# Edits to a minibinder against a 4Fe-4S Mo/W bis-MGD-type domain-containing protein

The target is a bacterial 4Fe-4S Mo/W bis-MGD-type domain-containing protein.

Target sequence: MQRDLVCIVCPIGCRMSIEKTDSKDYKVSLNKCKRGEKYAIEEVTNPKRMITTTVRINNGQLRLIPVKTKDAVPKEMIFEIMEYLDDIVVEAPIKLGDIIVENILNTGVDIVATRNMEKER

Starting binder sequence: DRLNILEGKIGFPAKSSREAIKALKRFIRMLKENGISVLDISMVPFRKRYIIDVIVIGRVTEEEKLEIVEEFLWQVLFEN

Modelled complex:
């Protein structure tokens, strides 16, 4: 399967193509450097993403609080992570940087708050 | 400062596609106002959220981009 990618290693933003050969090998074309080739292979074999989203909070100024992953998580787990977070409810007050979920879904990555939320009472 | 290409994956609540499109337009406008150009952007619904996938280029750090995303989410939350 051939796939087109944009390299994000440097500001040039090279457009590249990658395809899987019969075995364990990949063919990368249109890359301008060796770092782009490595990036392309990693992107198709083990893609990871930072996620910024929201979770529910009680007794705060708002019903939701912004959160993020502390580090990148496997792209294939993003929807599972979103679904898990739909059922999380925290209590105000929350401070910026507080861990909301430790080691979410055994990724080794924490979910942390990105804003303070005071208790409204 | 250096020109960077950065990715973002943002989940936000919206009650309808109409509301989500308004939010997406606001996000794009906020990026432009901060001197950030969009190279690729898409949005898909998932359960009670919409998920934006974006690739941007600009003279901003990952930390500065995250600040813009956090402000976007904050504004969405104040609308409801």
């Amino acid at each position: 399967m051939q796939r087109d990618l944009v390299c994000i290693v440097c500001p040039i933003g090279c457009r590249m193509s990658i395809e899987k050969t019969d075995s364990k090998d990949y063919k990368v074309s249109l890359n301008k450097c060796k770092r782009g080739e490595k990036y392309a292979i990693e992107e198709v074999t083990n893609p990871k993403r930072m996620i910024t989203t929201t979770v529910r909070i009680n007794n705060g100024q708002l019903r939701l609080i912004p959160v993020k992953t502390k580090d990148a998580v496997p792209k294939e787990m993003i929807f599972e992570i979103m679904e898990y977070l739909d059922d999380i409810v925290v209590e105000a007050p929350i401070k910026l940087g507080d861990i909301i979920v430790e080691n979410i879904l055994n990724t080794g990555v924490d979910i942390v708050a990105t804003r303070n939320m005071e208790k409204e009472r | 400062d250096r020109l960077n290409i950065l990715e973002g994956k943002i989940g936000f609540p919206a009650k309808s596609s109409r509301e989500a499109i308004k939010a997406l337009k606001r996000f794009i406008r906020m990026l432009k106002e901060n001197g950030i150009s969009v190279l690729d952007i898409s949005m898909v619904p998932f359960r009670k959220r919409y998920i934006i996938d974006v690739i941007v280029i600009g003279r901003v750090t990952e930390e500065e981009k995250l600040e813009i995303v956090e402000e976007f989410l904050w504004q969405v939350l104040f609308e409801n």

All structures and effects described here come from computation, and none has been measured experimentally.

## F46→H

The starting binder is the first template, and its strand residue F46 rests against target F79 and M82. What happens with histidine there?

Prediction: The mutant is expected to bind about as well, and the template stays. H46 keeps target F79 and trades M82 for packing and a hydrogen bond with E83, which may offset the lost hydrophobic contact.

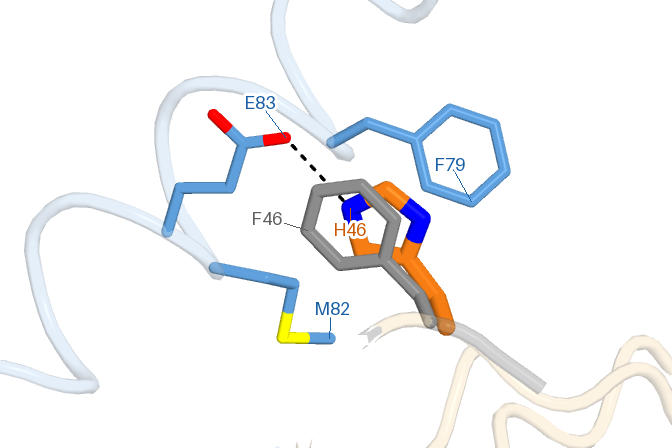
F46→H beside target F79, M82 and E83, with the old side chain gray, the new one orange and target residues blue. Only one of the repeated predictions is pictured each time, with dashes for its possible hydrogen bonds; only those that persist from model to model count as bonds in the text.

## R47→Y

From a binder loop, R47 forms salt bridges with target E83 and D86. How does tyrosine compare?

Prediction: This mutant is predicted to bind worse. Y47 touches and hydrogen-bonds to target E83, but the salt bridges disappear, and binder L77 leaves target L62. This acidic patch probably prefers a positive partner.

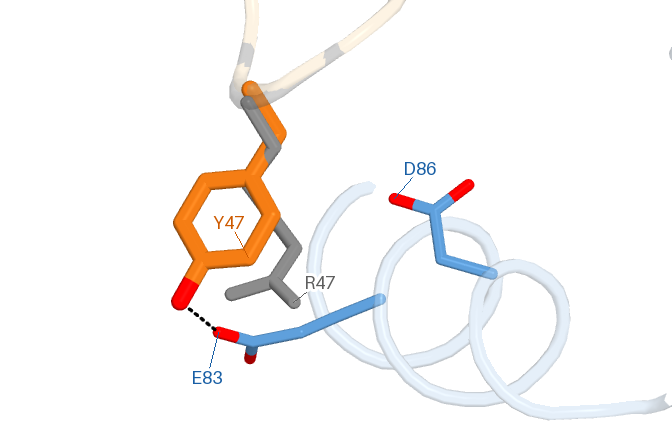
R47→Y with target E83 and D86.

## E7→M and V69→D

Binder E7, in the first strand, touches target I8 and pairs with target R49. Binder V69, in the second helix, meets target T52. What if they become methionine and aspartate?

Prediction: Computed binding is far worse, with no reliable placement of the binder. Losing a salt bridge or burying a charge could be responsible, but the edits cannot be judged separately.

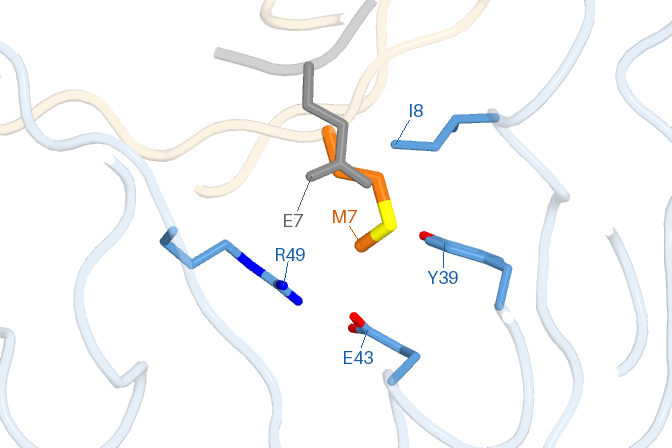
E7→M with target I8, Y39, E43 and R49.

## I5→W and L77→Y

The binder's strand residue I5 contacts target I8 and P11, while its helix residue L77 sits among target T54, L62, L64 and P66. What do tryptophan and tyrosine do here?

Prediction: The mutant is predicted to bind far worse and yields no trustworthy complex. Either larger ring might crowd its surroundings, though there are no contacts to confirm this.

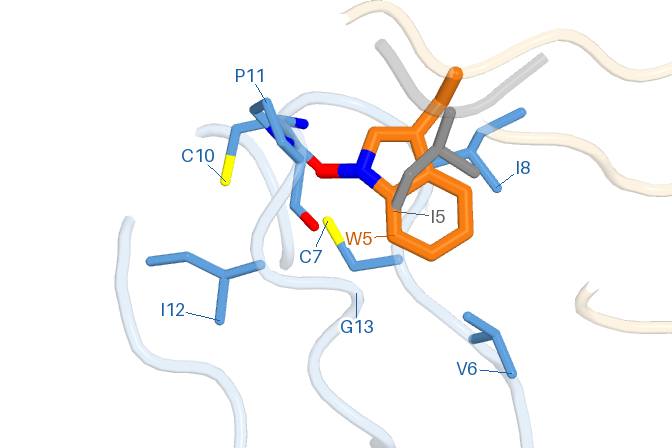
I5→W with target residues including V6, I8 and P11.

## I51→K and I57→V

In the binder's third strand, I51 lies against target F79 and M82, and I57 just grazes target P11. What follows from substituting lysine and valine, respectively?

Prediction: Modelled binding is far worse, and the binder's position is uncertain. A charge on a hydrophobic patch is the likelier cause, although the valine edit cannot be excluded.

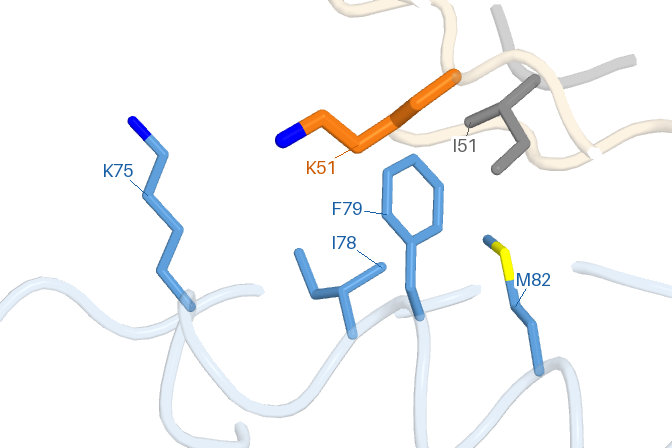
I51→K with target K75, I78, F79 and M82.

## K9→M

Binder K9, in the first strand, touches target R49 and I78 and shares a backbone hydrogen bond with target T52. How does methionine fare?

Prediction: This mutant is predicted to bind far better and becomes the template. M9 keeps those contacts and adds a backbone bond to target M50. Binder R49 now reaches target M82, and binder I51 reaches target I78. A neutral side chain probably suits the hydrophobic surface while avoiding repulsion from the target's arginine.

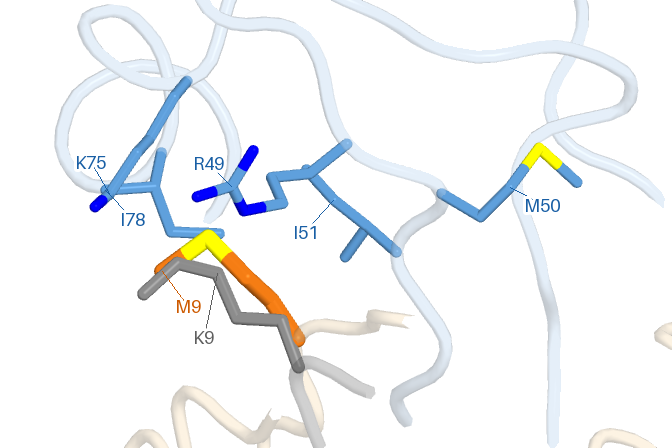
K9→M with target R49, M50, I51, K75 and I78.

## W74→Q

On the binder's second helix, W74 spreads across target L62, P66, R115 and M117. What is the effect of glutamine?

Prediction: Binding is expected to be worse than the template's. Q74 retains only target R115. Binder E70 and E71 lose their salt bridges to that arginine, and binder F78 loses target L62, suggesting that the broad ring also positions its neighbours.

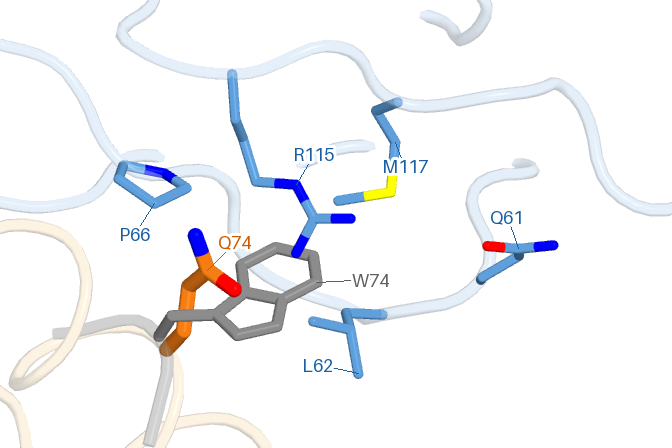
W74→Q with target Q61, L62, P66, R115 and M117.

## I51→F

Binder I51 now nestles against the target helix at I78, F79 and M82. What does phenylalanine change?

Prediction: The mutant is computed to bind worse. F51 touches only target M82, and binder V44 separates from target F79. Hydrophobicity alone seems insufficient, as the rigid ring may fit less well than branched isoleucine.

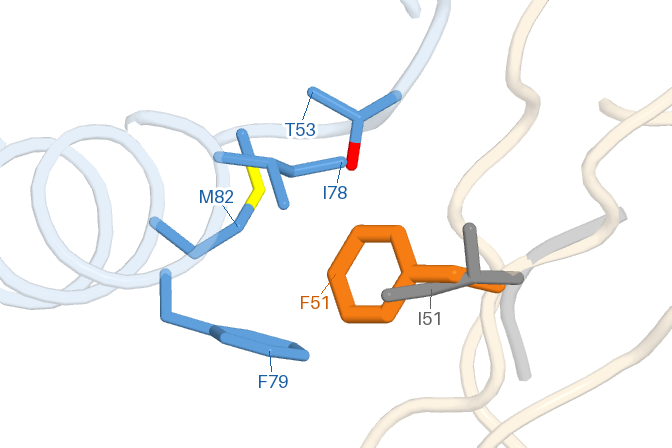
I51→F with target T53, I78, F79 and M82.

## D53→L

D53, in the binder's third strand, makes salt bridges with target R49 and K75. How does leucine perform in its place?

Prediction: The mutant is predicted to bind far worse. L53 makes no lasting target contact. Binder M9 loses target R49 and its backbone bond to target M50, while binder V44 loses target F79. Aspartate likely anchors this region by balancing the target's positive charges.

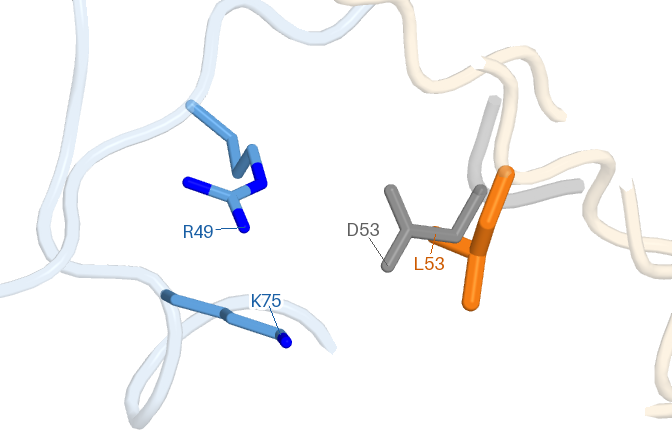
D53→L with target R49 and K75.

## W74→D

Binder W74 contacts the target's positive R115 as well as its nonpolar L62, P66 and M117. What does aspartate do to binding?

Prediction: Modelled binding is worse. D74 forms a salt bridge with target R115, but binder E70 and E71 lose theirs. The new charge pair apparently just displaces existing ones, leaving the ring's packing unreplaced.

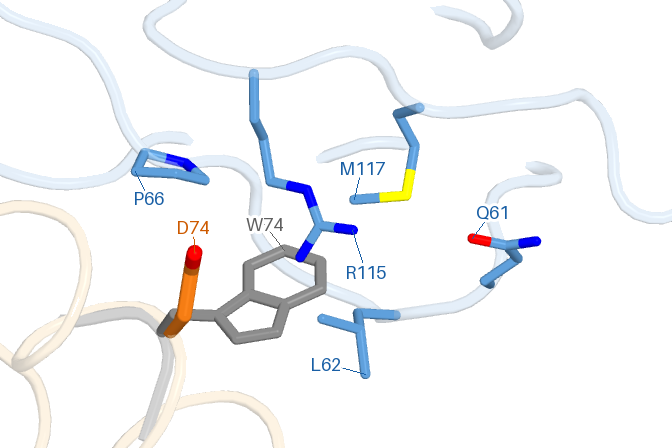
W74→D with target Q61, L62, P66, R115 and M117.

## I5→M and M9→V

Along the binder's first strand, I5 meets target I8 and P11, and M9 meets target R49 and I78. What if they become methionine and valine?

Prediction: The mutant is predicted to bind better, so both edits enter the template. M5 shifts to target L5 and V6. V9 preserves methionine's packing and backbone bonds and adds target I51. Binder L3 and E7 lose target P11 and I8, respectively. Valine's preference for strands may help, but neither edit can be credited alone.

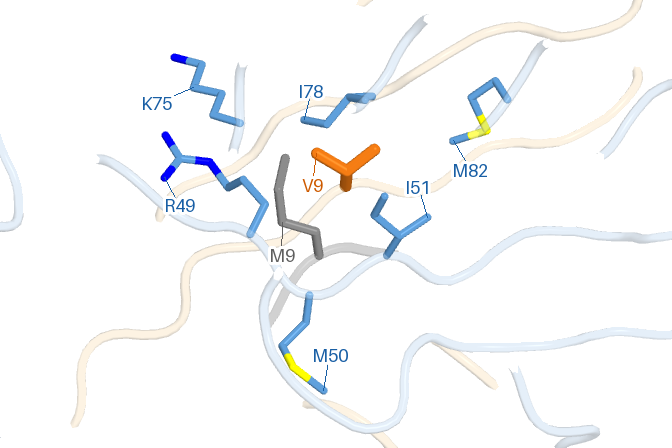
M9→V with target residues including R49, M50, I51 and I78.

## L73→I

The binder's helix residue L73 lies across target T52, T53, T54 and P66. Does switching to its isomer, isoleucine, matter?

Prediction: Expected binding is about the same, and the template keeps leucine. I73 touches only target T52 and T53, so the longer reach appears to contribute little.

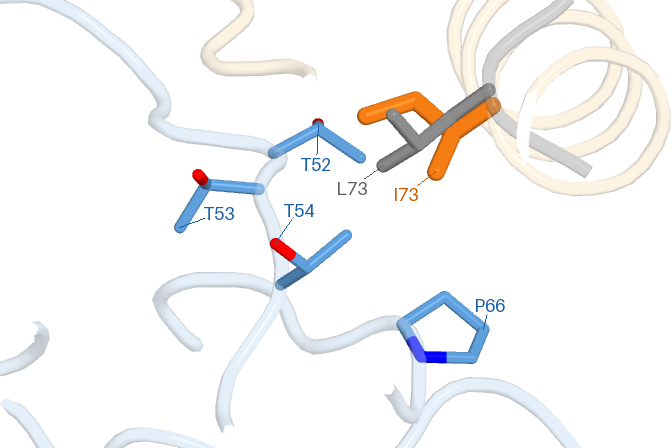
L73→I with target T52, T53, T54 and P66.

## F46→K and W74→F

Binder F46 contacts target F79, M82 and E83, while binder W74 covers target L62, P66, R115 and M117. How do lysine and phenylalanine compare?

Prediction: This mutant is predicted to bind worse. K46 retains only target F79, and F74 only target L62 and R115. Reduced packing at either site may outweigh new contacts from binder M5 to target G13 and binder E7 to target I8.

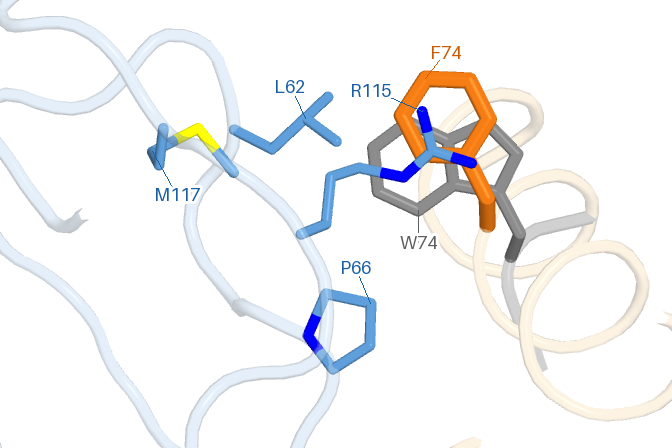
W74→F with target L62, P66, R115 and M117.

## R49→K

Binder R49, in the third strand, hydrogen-bonds to target T53 and T54, touches M82 and forms a salt bridge with D86. What happens with lysine?

Prediction: Computed binding is essentially unchanged, and arginine stays. K49 loses target M82 but preserves the hydrogen bonds and salt bridge, which may make it an even exchange. Binder L6 and E7 also pick up contacts with target M50.

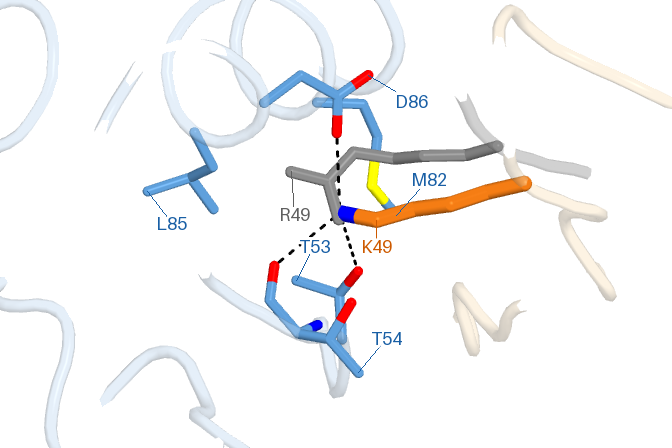
R49→K with target T53, T54, M82, L85 and D86.

## I57→T

In the current template, strand residue I57 leans on target V6. What does the smaller, polar threonine do?

Prediction: The mutant is expected to bind similarly and is not carried forward. T57 has no persistent target partner. Binder L3 and L6 gain packing, while binder E7 loses its salt bridge and binder W74 loses target M117. These shifts may cancel out.

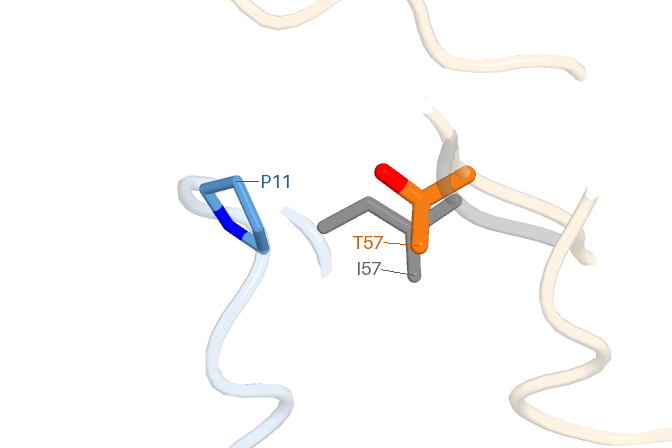
I57→T near target P11, with the old binder superimposed on the new pose.

## V69→N

Binder V69 faces target T52 from the second helix. How does asparagine fare there?

Prediction: Modelled binding stays level, so valine remains. N69 still touches target T52 and adds a hydrogen bond to it, perhaps repaying the cost of removing an amide from water.

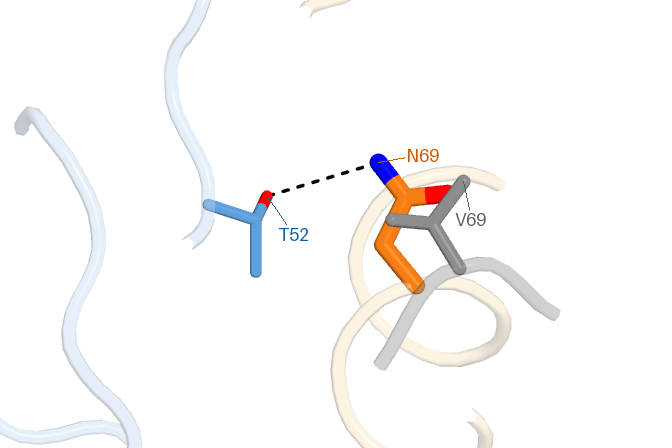
V69→N with target T52.

## R49→N

Binder R49 links target T53, T54, M82 and D86. What follows from replacing it with short, neutral asparagine?

Prediction: The mutant is predicted to bind about equally well, leaving the template unchanged. N49 keeps target M82 and hydrogen-bonds to D86 but loses the threonines. Binder R47 gains a salt bridge with target D87, which may compensate.

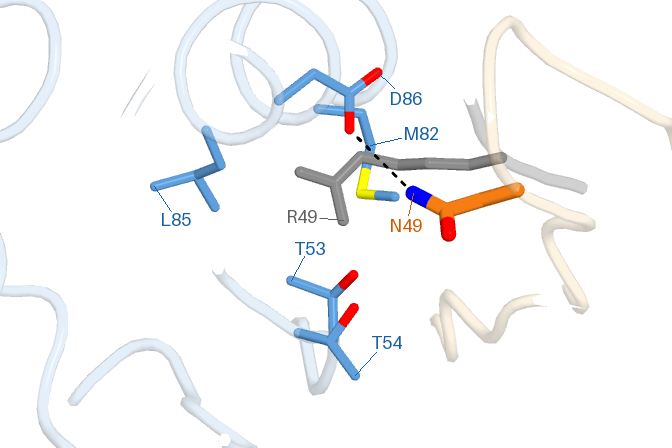
R49→N with target T53, T54, M82, L85 and D86.

## V54→F

V54, in the binder's third strand, has no consistent contact with the target. What is the effect of phenylalanine?

Prediction: The mutant is predicted to bind better and becomes the template. F54 has no regular target partner either, so contacts do not explain the gain. An effect on the binder's own packing is possible.

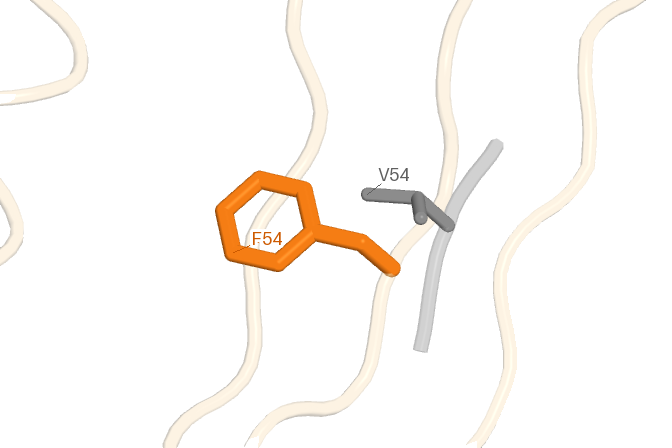
V54→F, with no target residue near enough to be drawn.

## What this target wants from a binder

The best design overall carries I5→M, K9→V (by way of methionine) and V54→F. It is predicted to bind far better than the start, with a confidently modelled interface.

Final binder sequence: DRLNMLEGVIGFPAKSSREAIKALKRFIRMLKENGISVLDISMVPFRKRYIIDFIVIGRVTEEEKLEIVEEFLWQVLFEN

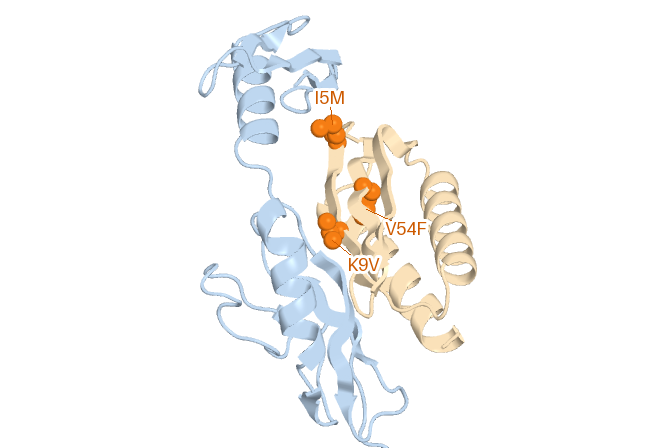
The final complex, with the target pale blue, the binder pale orange and side chains that differ from the start as orange spheres.

The predictions favor a binder strand that pairs with the backbone of target M50 and T52 and carries a nonpolar residue at position 9. Methionine serves there, as does valine together with binder M5. Nearby, they favor isoleucine at binder position 51 against target F79 and M82, and phenylalanine at binder position 54 for reasons that remain unclear. On the binder's helix, the broad ring of W74 is preferred over target L62, P66 and R115.

The favored charges complement the target: binder D53 faces target R49 and K75, and binder R47 faces target E83 and D86. Binder positions 46, 49, 57, 69 and 73 tolerate the single edits tried.

The predictions argue against lysine at binder position 9, phenylalanine at 51, a smaller polar residue at 74, and loss of the charge at 47 or 53. Paired edits suggest, less certainly, avoiding new charges at binder positions 51 and 69 and bulky rings at 5 and 77.